The target is large ribosomal subunit protein bL25 from Aliivibrio salmonicida.

Target sequence: MKFEAVVRTEQGKGASRRLRHAGKFPAIVYGGTEAPVSIELIHFDVINQMDKPEFYEAIELVIDGATVKVKPQDVQRHAFKPKVEHMDFIRI

Starting nanobody (VHH), numbered sequentially along the chain: QLQLVESGGGLVQAGGSMRLSCAASGSIEDYMMGWHRQAPGKQRELVAAILDDRTFYDDSVKGRFTISRDNTKNTVYLQMNSLKVEDTAVYYCARYDLTKGSEVYWGQGTQVTVSS

Folding the sequences together gives this model.
């Protein structure tokens, strides 16, 4: 499964809140030999795949046109709503 | 010009503990900070990183290493417990710009040697 992603232009809690209001959520891609990168993902696209086992094995992120293979490492969810707040991906 | 200076490295026996420090010459508060390591003959790889209140670890160090920061001292720490011989490497502090076209600022590195 594959998701389109965009590198973030702003960091911090205010920027993250604005992303979530726009139907997106922040994520970080890290690990291996490359520097970490902060991205944004479309919430609807991701949440609809998160009940599938293969989501937790390996996924592809298309980050500004480049495909990166990753594995979800941690998911931060809203305490009372079915919403993703943040997600961590490790490069594979 | 930002400078990062690592300290706290040295020789330690397997099973031991060591704490690395990274002093920055400027503010670290709004940046992701991290530690990489380079073992002999290998590429430099991420060990741990911290952004705001979130921490990120390579699987090989989870549960043994803890990254932390003190923004008032512009300092990042790596507490290393249950050290193994394979943790032997030069450890580098980094400050990342997480946006497109980003730069990484590297320290000079500190040697950590774990003896059996």
């Amino acid at each position: 499964m594959k998701f389109e992603a965009v590198v973030r232009t702003e960091q911090g809690k205010g920027a993250s809140r604005r992303l979530r209001h726009a139907g997106k959520f922040p994520a970080i891609v890290y690990g291996g030999t490359e520097a970490p990168v902060s991205i944004e993902l479309i919430h609807f696209d991701v949440i609809n795949q998160m009940d599938k086992p293969e989501f937790y094995e390996a996924i592809e992120l298309v980050i500004d046109g480049a495909t990166v293979k990753v594995k979800p490492q941690d998911v931060q969810r809203h305490a009372f709503k079915p919403k993703v707040e943040h997600m961590d991906f490790i490069r594979i | 010009q930002l400078q990062l200076v690592e300290s706290g490295g040295g020789l330690v026996q397997a099973g031991g503990s060591m704490r690395l420090s990274c002093a920055a010459s400027g503010s670290i508060e709004d940046y992701m900070m991290g530690w990489h390591r380079q073992a002999p003959g290998k590429q430099r790889e991420l060990v741990a990183a911290i952004l705001d209140d979130r921490t990120f670890y390579d699987d090989s160090v989870k549960g043994r290493f803890t990254i932390s920061r003190d923004n008032t001292k512009n300092t990042v720490y790596l507490q290393m417990n249950s050290l193994k011989v394979e943790d032997t490497a030069v450890y580098y502090c980094a400050r990342y710009d997480l946006t497109k076209g980003s730069e990484v600022y590297w320290g000079q590195g500190t040697q950590v040697t774990v003896s059996s």

All structures and binding effects described here were computed, and none has been checked by experiment.

## Step 1: R54H

R54H, in the binder's CDR2, gave a poorer predicted binder than the starting design. R54 had formed a salt bridge with target D88 and hydrogen bonds with target Q76 and H86, whereas the variant could not be placed reliably on the target. Histidine is shorter and mostly uncharged, so it probably could not replace arginine opposite the aspartate. The starting design remained the current lead.

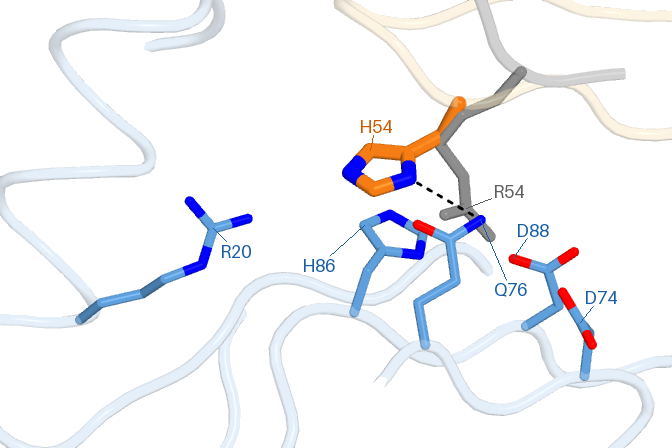
R54H, with the old side chain in gray, the new one in orange, and target residues including Q76, H86 and D88 in blue. Here and below, any dashes link polar atoms that lie close in one sampled model; the description keeps to bonds found in a majority of the models.

## Step 2: Y57F+V104T

Y57F+V104T brought a predicted gain and became the current lead. Position 57 in CDR2 grazed target Y30 before and after, with phenylalanine also brushing target I90, while position 104 in CDR3 stayed at the fringe of target A35.

Elsewhere, binder L98 gained a backbone hydrogen bond with target S38, and binder T99 gained packing against target R8 and Q11. Binder R54, F56 and K100 lost packing against target H86, I28 and V7, respectively. A small shift in the fit may explain the gain, but neither substitution could be credited alone.

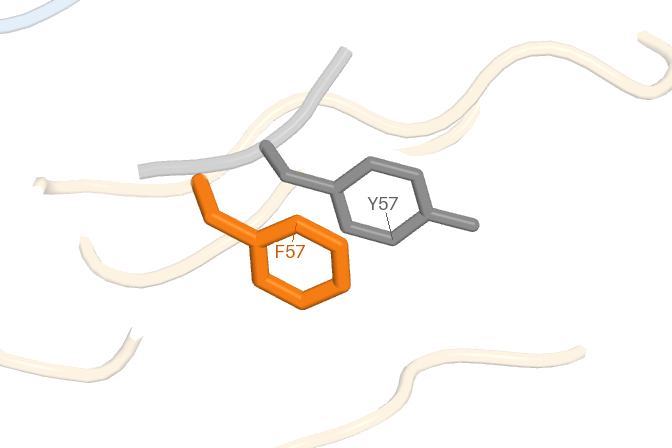
Y57F in the binder, with no target residue near enough to be drawn.

## Step 3: F56E+T99I

F56E+T99I was predicted to be very harmful. In the current lead, F56 of CDR2 lay against target Y30 and D88, and T99 of CDR3 against the target loop at R8, T9 and Q11. The variant had no dependable bound model. Replacing an aromatic ring with a negative charge beside D88 was a plausible cause, although T99I may have contributed.

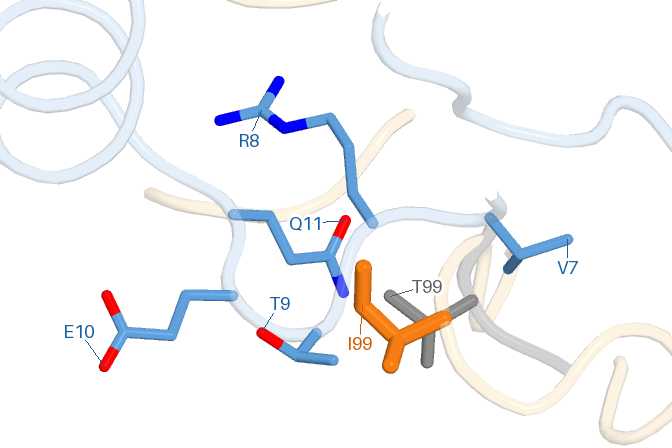
T99I beside the target stretch from V7 to Q11.

## Step 4: R54N+L98H

A large predicted loss followed R54N+L98H. Binder R54 had paired with target D88, while L98 in CDR3 had rested on target P36, V37 and S38. How the variant would sit was uncertain. It gave up both a positive charge and a nonpolar side chain, and either could have mattered.

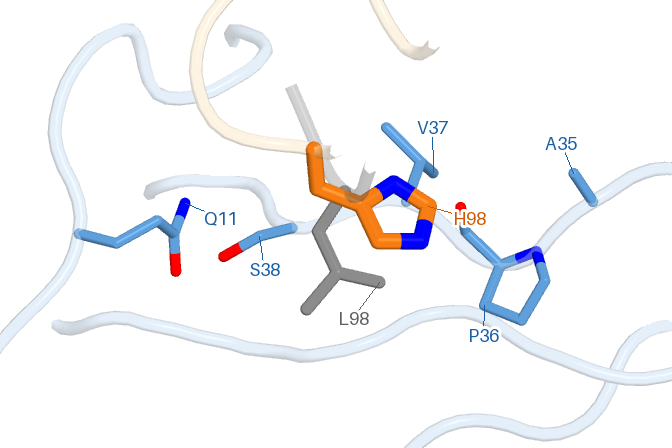
L98H near target Q11, P36, V37 and S38, with the variant overlaid on the current lead's pose.

## Step 5: M32W

M32W, in CDR1, made a far poorer predicted binder. The methionine had packed against target P36, and no convincing arrangement emerged with tryptophan. A slender, flexible side chain can adapt to a tight space, so the rigid indole ring may simply have been too bulky here.

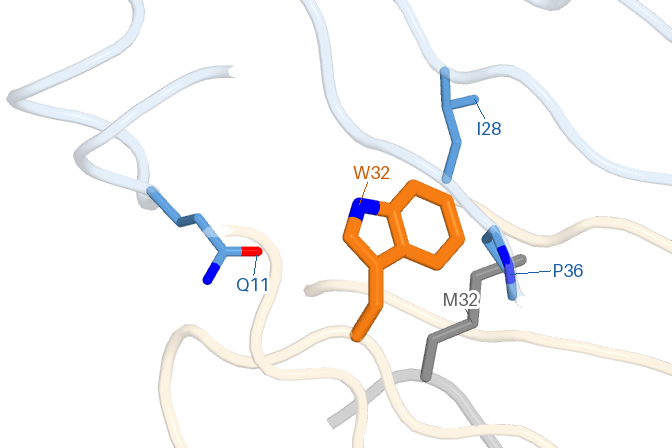
M32W with target Q11, I28 and P36.

## Step 6: F56H+T99S

F56H+T99S produced a large predicted loss. The complex was too uncertain to show what became of the packing on target Y30 and D88 or on the target loop around T9. Histidine is more polar than phenylalanine, and serine lacks threonine's methyl group, so both substitutions may have removed useful nonpolar surface.

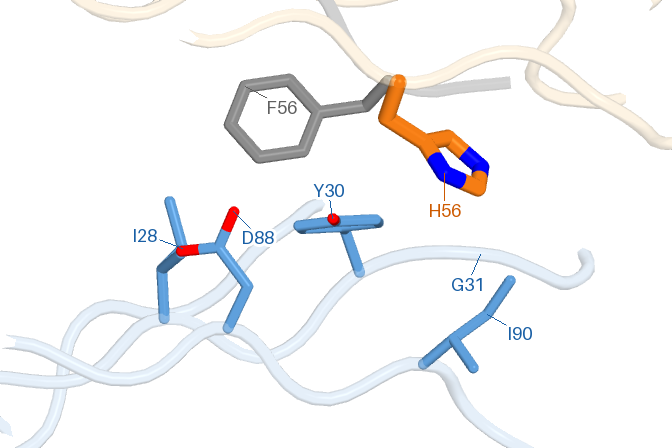
F56H among target I28, Y30, D88 and I90.

## Step 7: F56Y+L98F

With F56Y+L98F, the nanobody was a much poorer predicted binder. Binder F56 and L98 had both fitted against target strands, around Y30 and V37 respectively, but the variant found no trustworthy placement. An added hydroxyl at 56 or a broad ring at 98 may have crowded the interface. Even conservative replacements can be costly where surfaces meet closely.

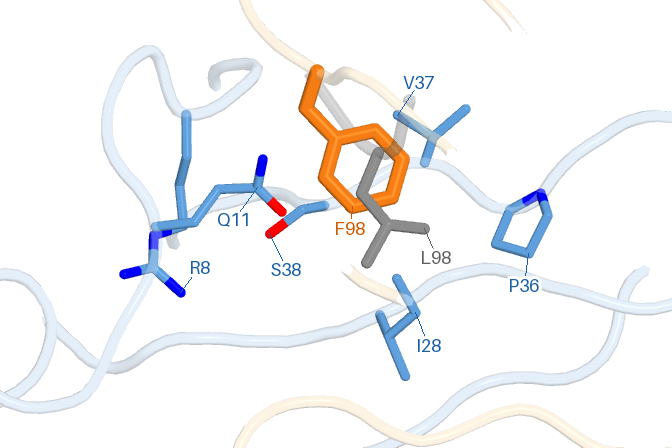
L98F near target Q11, I28, P36, V37 and S38.

## Step 8: R54N

R54N on its own was predicted to be harmful. Arginine's salt bridge with target D88 and hydrogen bond with target H86 gave way to a glancing contact with target Q76. Binder T99 also lost its packing on target R8 and Q11.

Binder M32 and F56 picked up target I28, and binder D59 formed a hydrogen bond with target Q73. These additions apparently did not make up for a short, neutral side chain at 54, and the step 2 design remained the current lead.

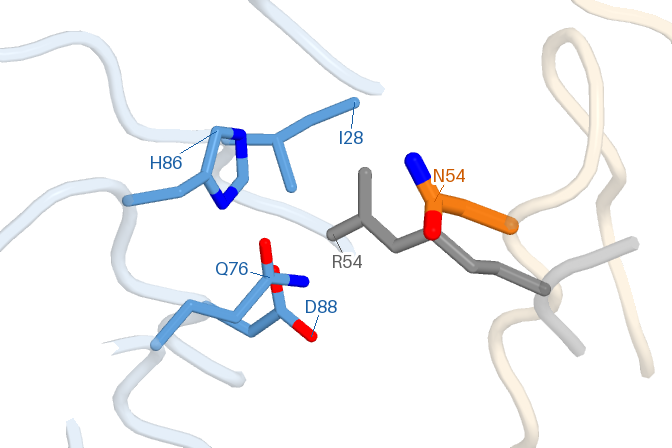
R54N with target I28, Q76, H86 and D88.

## Step 9: G101T

G101T, in CDR3, yielded a better predicted binder and was carried forward. Glycine had only skimmed target A35, whereas threonine packed against both A35 and V37. Giving this position a side chain probably let it cover a small nonpolar patch, and it may also have made the loop less flexible.

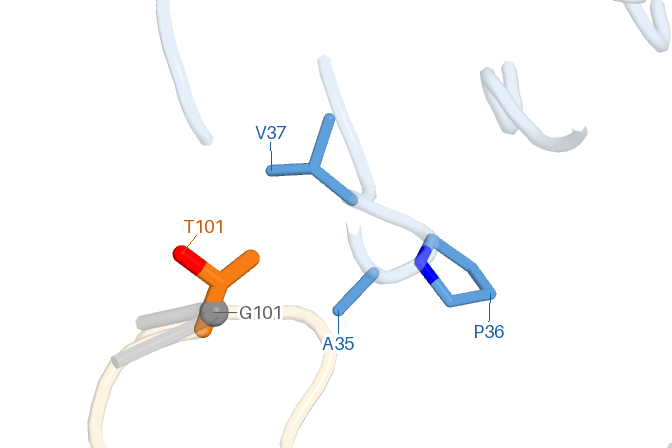
G101T beside target A35, P36 and V37.

## Step 10: R54H

R54H, now made in the design carrying T101, caused a large predicted loss. The salt bridge to target D88 disappeared, leaving histidine in only faint contact with target Q76. This supported the inference from step 1 that the site favored arginine's reach and charge.

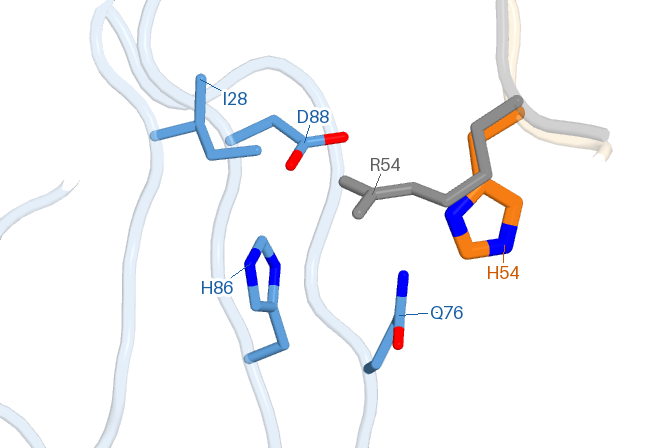
R54H near target I28, Q76, H86 and D88.

## Step 11: E29S+D97T

E29S+D97T was a poorer predicted binder than the current lead. Position 29 in CDR1 had no lasting contact with the target in either form, and position 97 in CDR3 lost only a marginal one with target P36.

Nearby, however, binder L98 lost its packing on target V37, and binder T99 on target R8 and T9, while binder K100 gained target V7. D97 may have helped to shape CDR3, though this pair did not isolate its role.

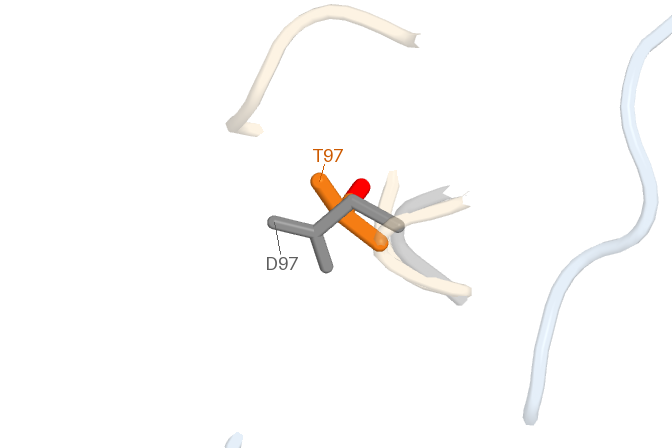
D97T in the binder, with no target residue within drawing range.

## Step 12: L51V

L51V, in CDR2, was predicted to be very harmful. Leucine had made only light contact with target I28, yet the valine variant could not be positioned with confidence. So slight a contact did not explain a loss of this size.

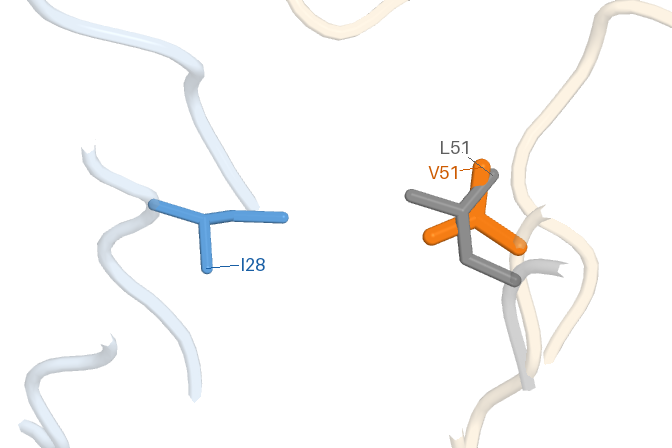
L51V next to target I28.

## Step 13: F56L+T101R

F56L+T101R was predicted to be harmless but offered no clear gain, so the current lead was kept. Binder L56 retained packing on target Y30 and D88 and added I28, while binder R101 gave up threonine's contacts with target A35 and V37.

Binder M32 and L98 also gained target I28, and binder R54 gained target H86, although L98 lost target V37. Leucine seemed an acceptable nonpolar substitute at 56, and the extra packing around I28 may have offset the losses along CDR3.

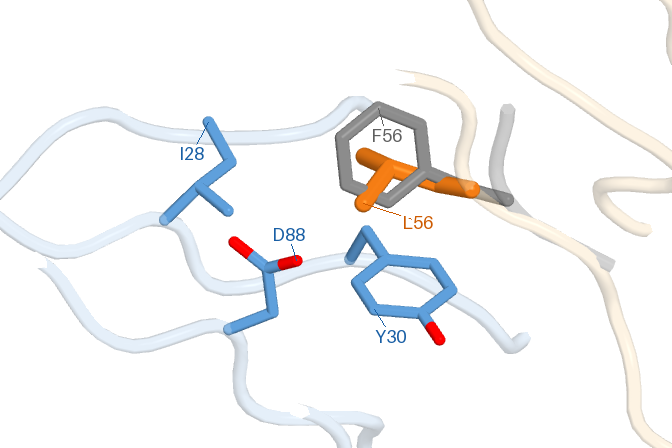
F56L with target I28, Y30 and D88.

## Step 14: F56K+T99Q

The outcome of F56K+T99Q was a large predicted loss. Binder K56 packed against target I28 and Y30 and formed a salt bridge with D88, while binder Q99 kept target T9 and Q11 but lost R8. A new salt bridge thus did not guarantee improvement. Placing a charge in partly nonpolar surroundings, with binder R54 already directed at D88, may have been costly, but the effect of T99Q could not be separated.

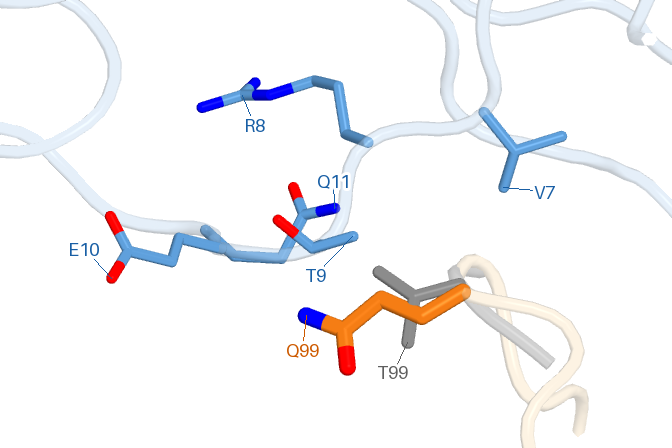
T99Q alongside target R8, T9 and Q11.

## Step 15: R54N

In the design carrying T101, R54N gave a far poorer predicted binder. As in step 8, asparagine lost the salt bridge to target D88 and merely brushed target Q76. Binder T101 also lost its packing on target A35 and V37, suggesting that a change in CDR2 could disturb the fit of CDR3.

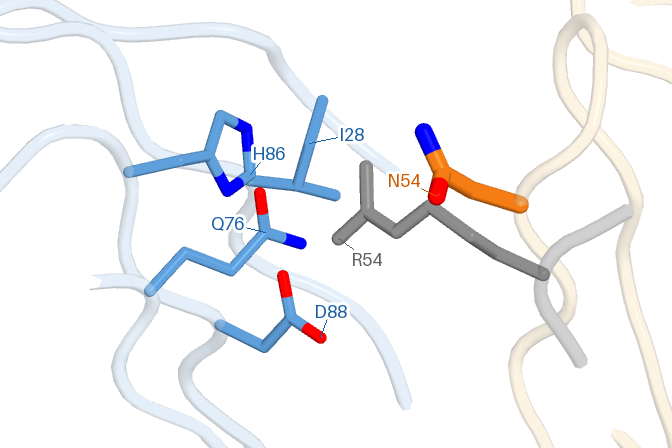
R54N beside target Q76, H86 and D88.

## Step 16: E29S+T101P

E29S+T101P was predicted to be helpful, and the pair joined the current lead. Binder position 29 still made no persistent contact, and binder P101 kept packing on target V37 but no longer on A35. The contacts therefore did not account for the gain. Proline restricts the backbone and may have steadied CDR3, but removing the charge at 29 could also have contributed.

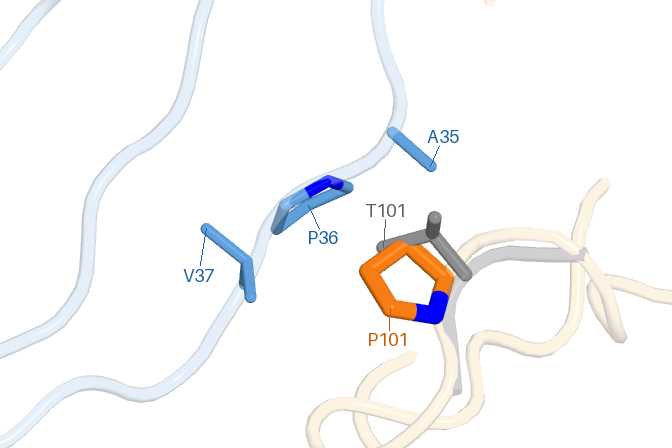
T101P near target A35, P36 and V37.

## Step 17: R54Y+D97T

R54Y+D97T led to a large predicted loss. Binder Y54 leaned on target Q76 but could not replace the salt bridge to D88, and binder T97 lacked aspartate's slight contact with target P36. The result was consistent with the other replacements of R54, although D97T had also been part of an unfavorable pair in step 11.

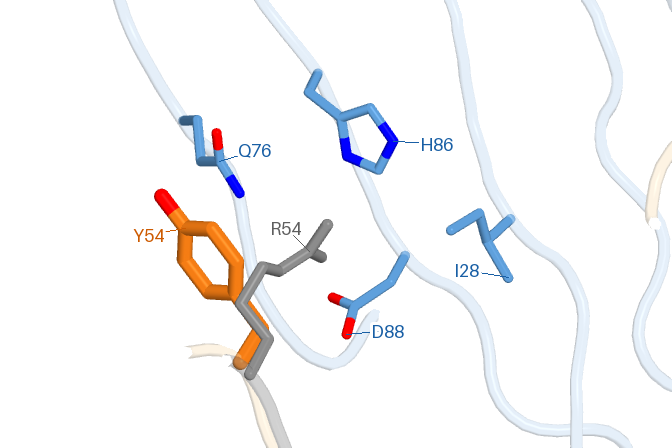
R54Y with target I28, Q76, H86 and D88.

## Step 18: T99N

T99N left predicted binding about the same and was not carried forward. Asparagine kept the packing on target T9 and Q11 and exchanged packing on R8 for a hydrogen bond to its backbone. Binder L98 lost its packing on target Q11. This target loop appeared to accept either of these small polar side chains.

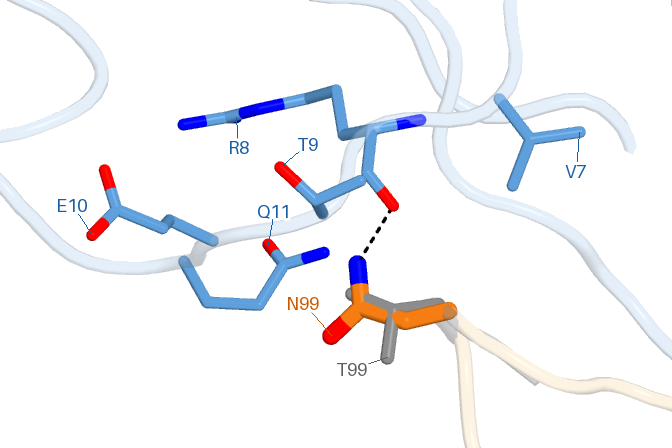
T99N beside target residues V7 to Q11.

## The final design and the target's preferences

The best design overall came from step 16 and carried E29S+Y57F+G101P+V104T relative to the start. It was a far better predicted binder than the starting nanobody, and its interface was modeled with confidence.

Final sequence: QLQLVESGGGLVQAGGSMRLSCAASGSISDYMMGWHRQAPGKQRELVAAILDDRTFFDDSVKGRFTISRDNTKNTVYLQMNSLKVEDTAVYYCARYDLTKPSETYWGQGTQVTVSS

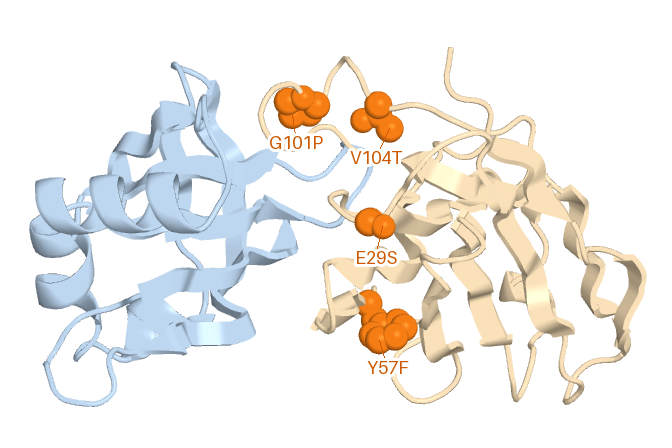
The whole final complex, with the target in pale blue, the binder in pale orange and side chains that differ from the start as orange spheres.

In CDR2, the predictions favored arginine at 54, long and charged enough to pair with target D88, and a nonpolar side chain at 56 against target Y30. Phenylalanine served there, and leucine was tolerated alongside T101R.

Around target A35 to S38, they favored close packing by binder M32, Y96 and L98, with a backbone hydrogen bond from L98 to S38. A compact residue at binder position 101 suited target V37, either threonine or, together with E29S, proline. At binder position 99, threonine or asparagine suited the target loop from R8 to Q11. Framework residues also took part, though they were never varied: Q43 met target T33, and L46 packed on target Y30 and G31 and made a backbone hydrogen bond with G32.

The predictions argued against replacing R54, enlarging M32 to tryptophan or shortening L51 to valine. They also disfavored charged or more polar residues at 56, aromatic rings at 98 and threonine at 97, although that evidence came only from paired substitutions.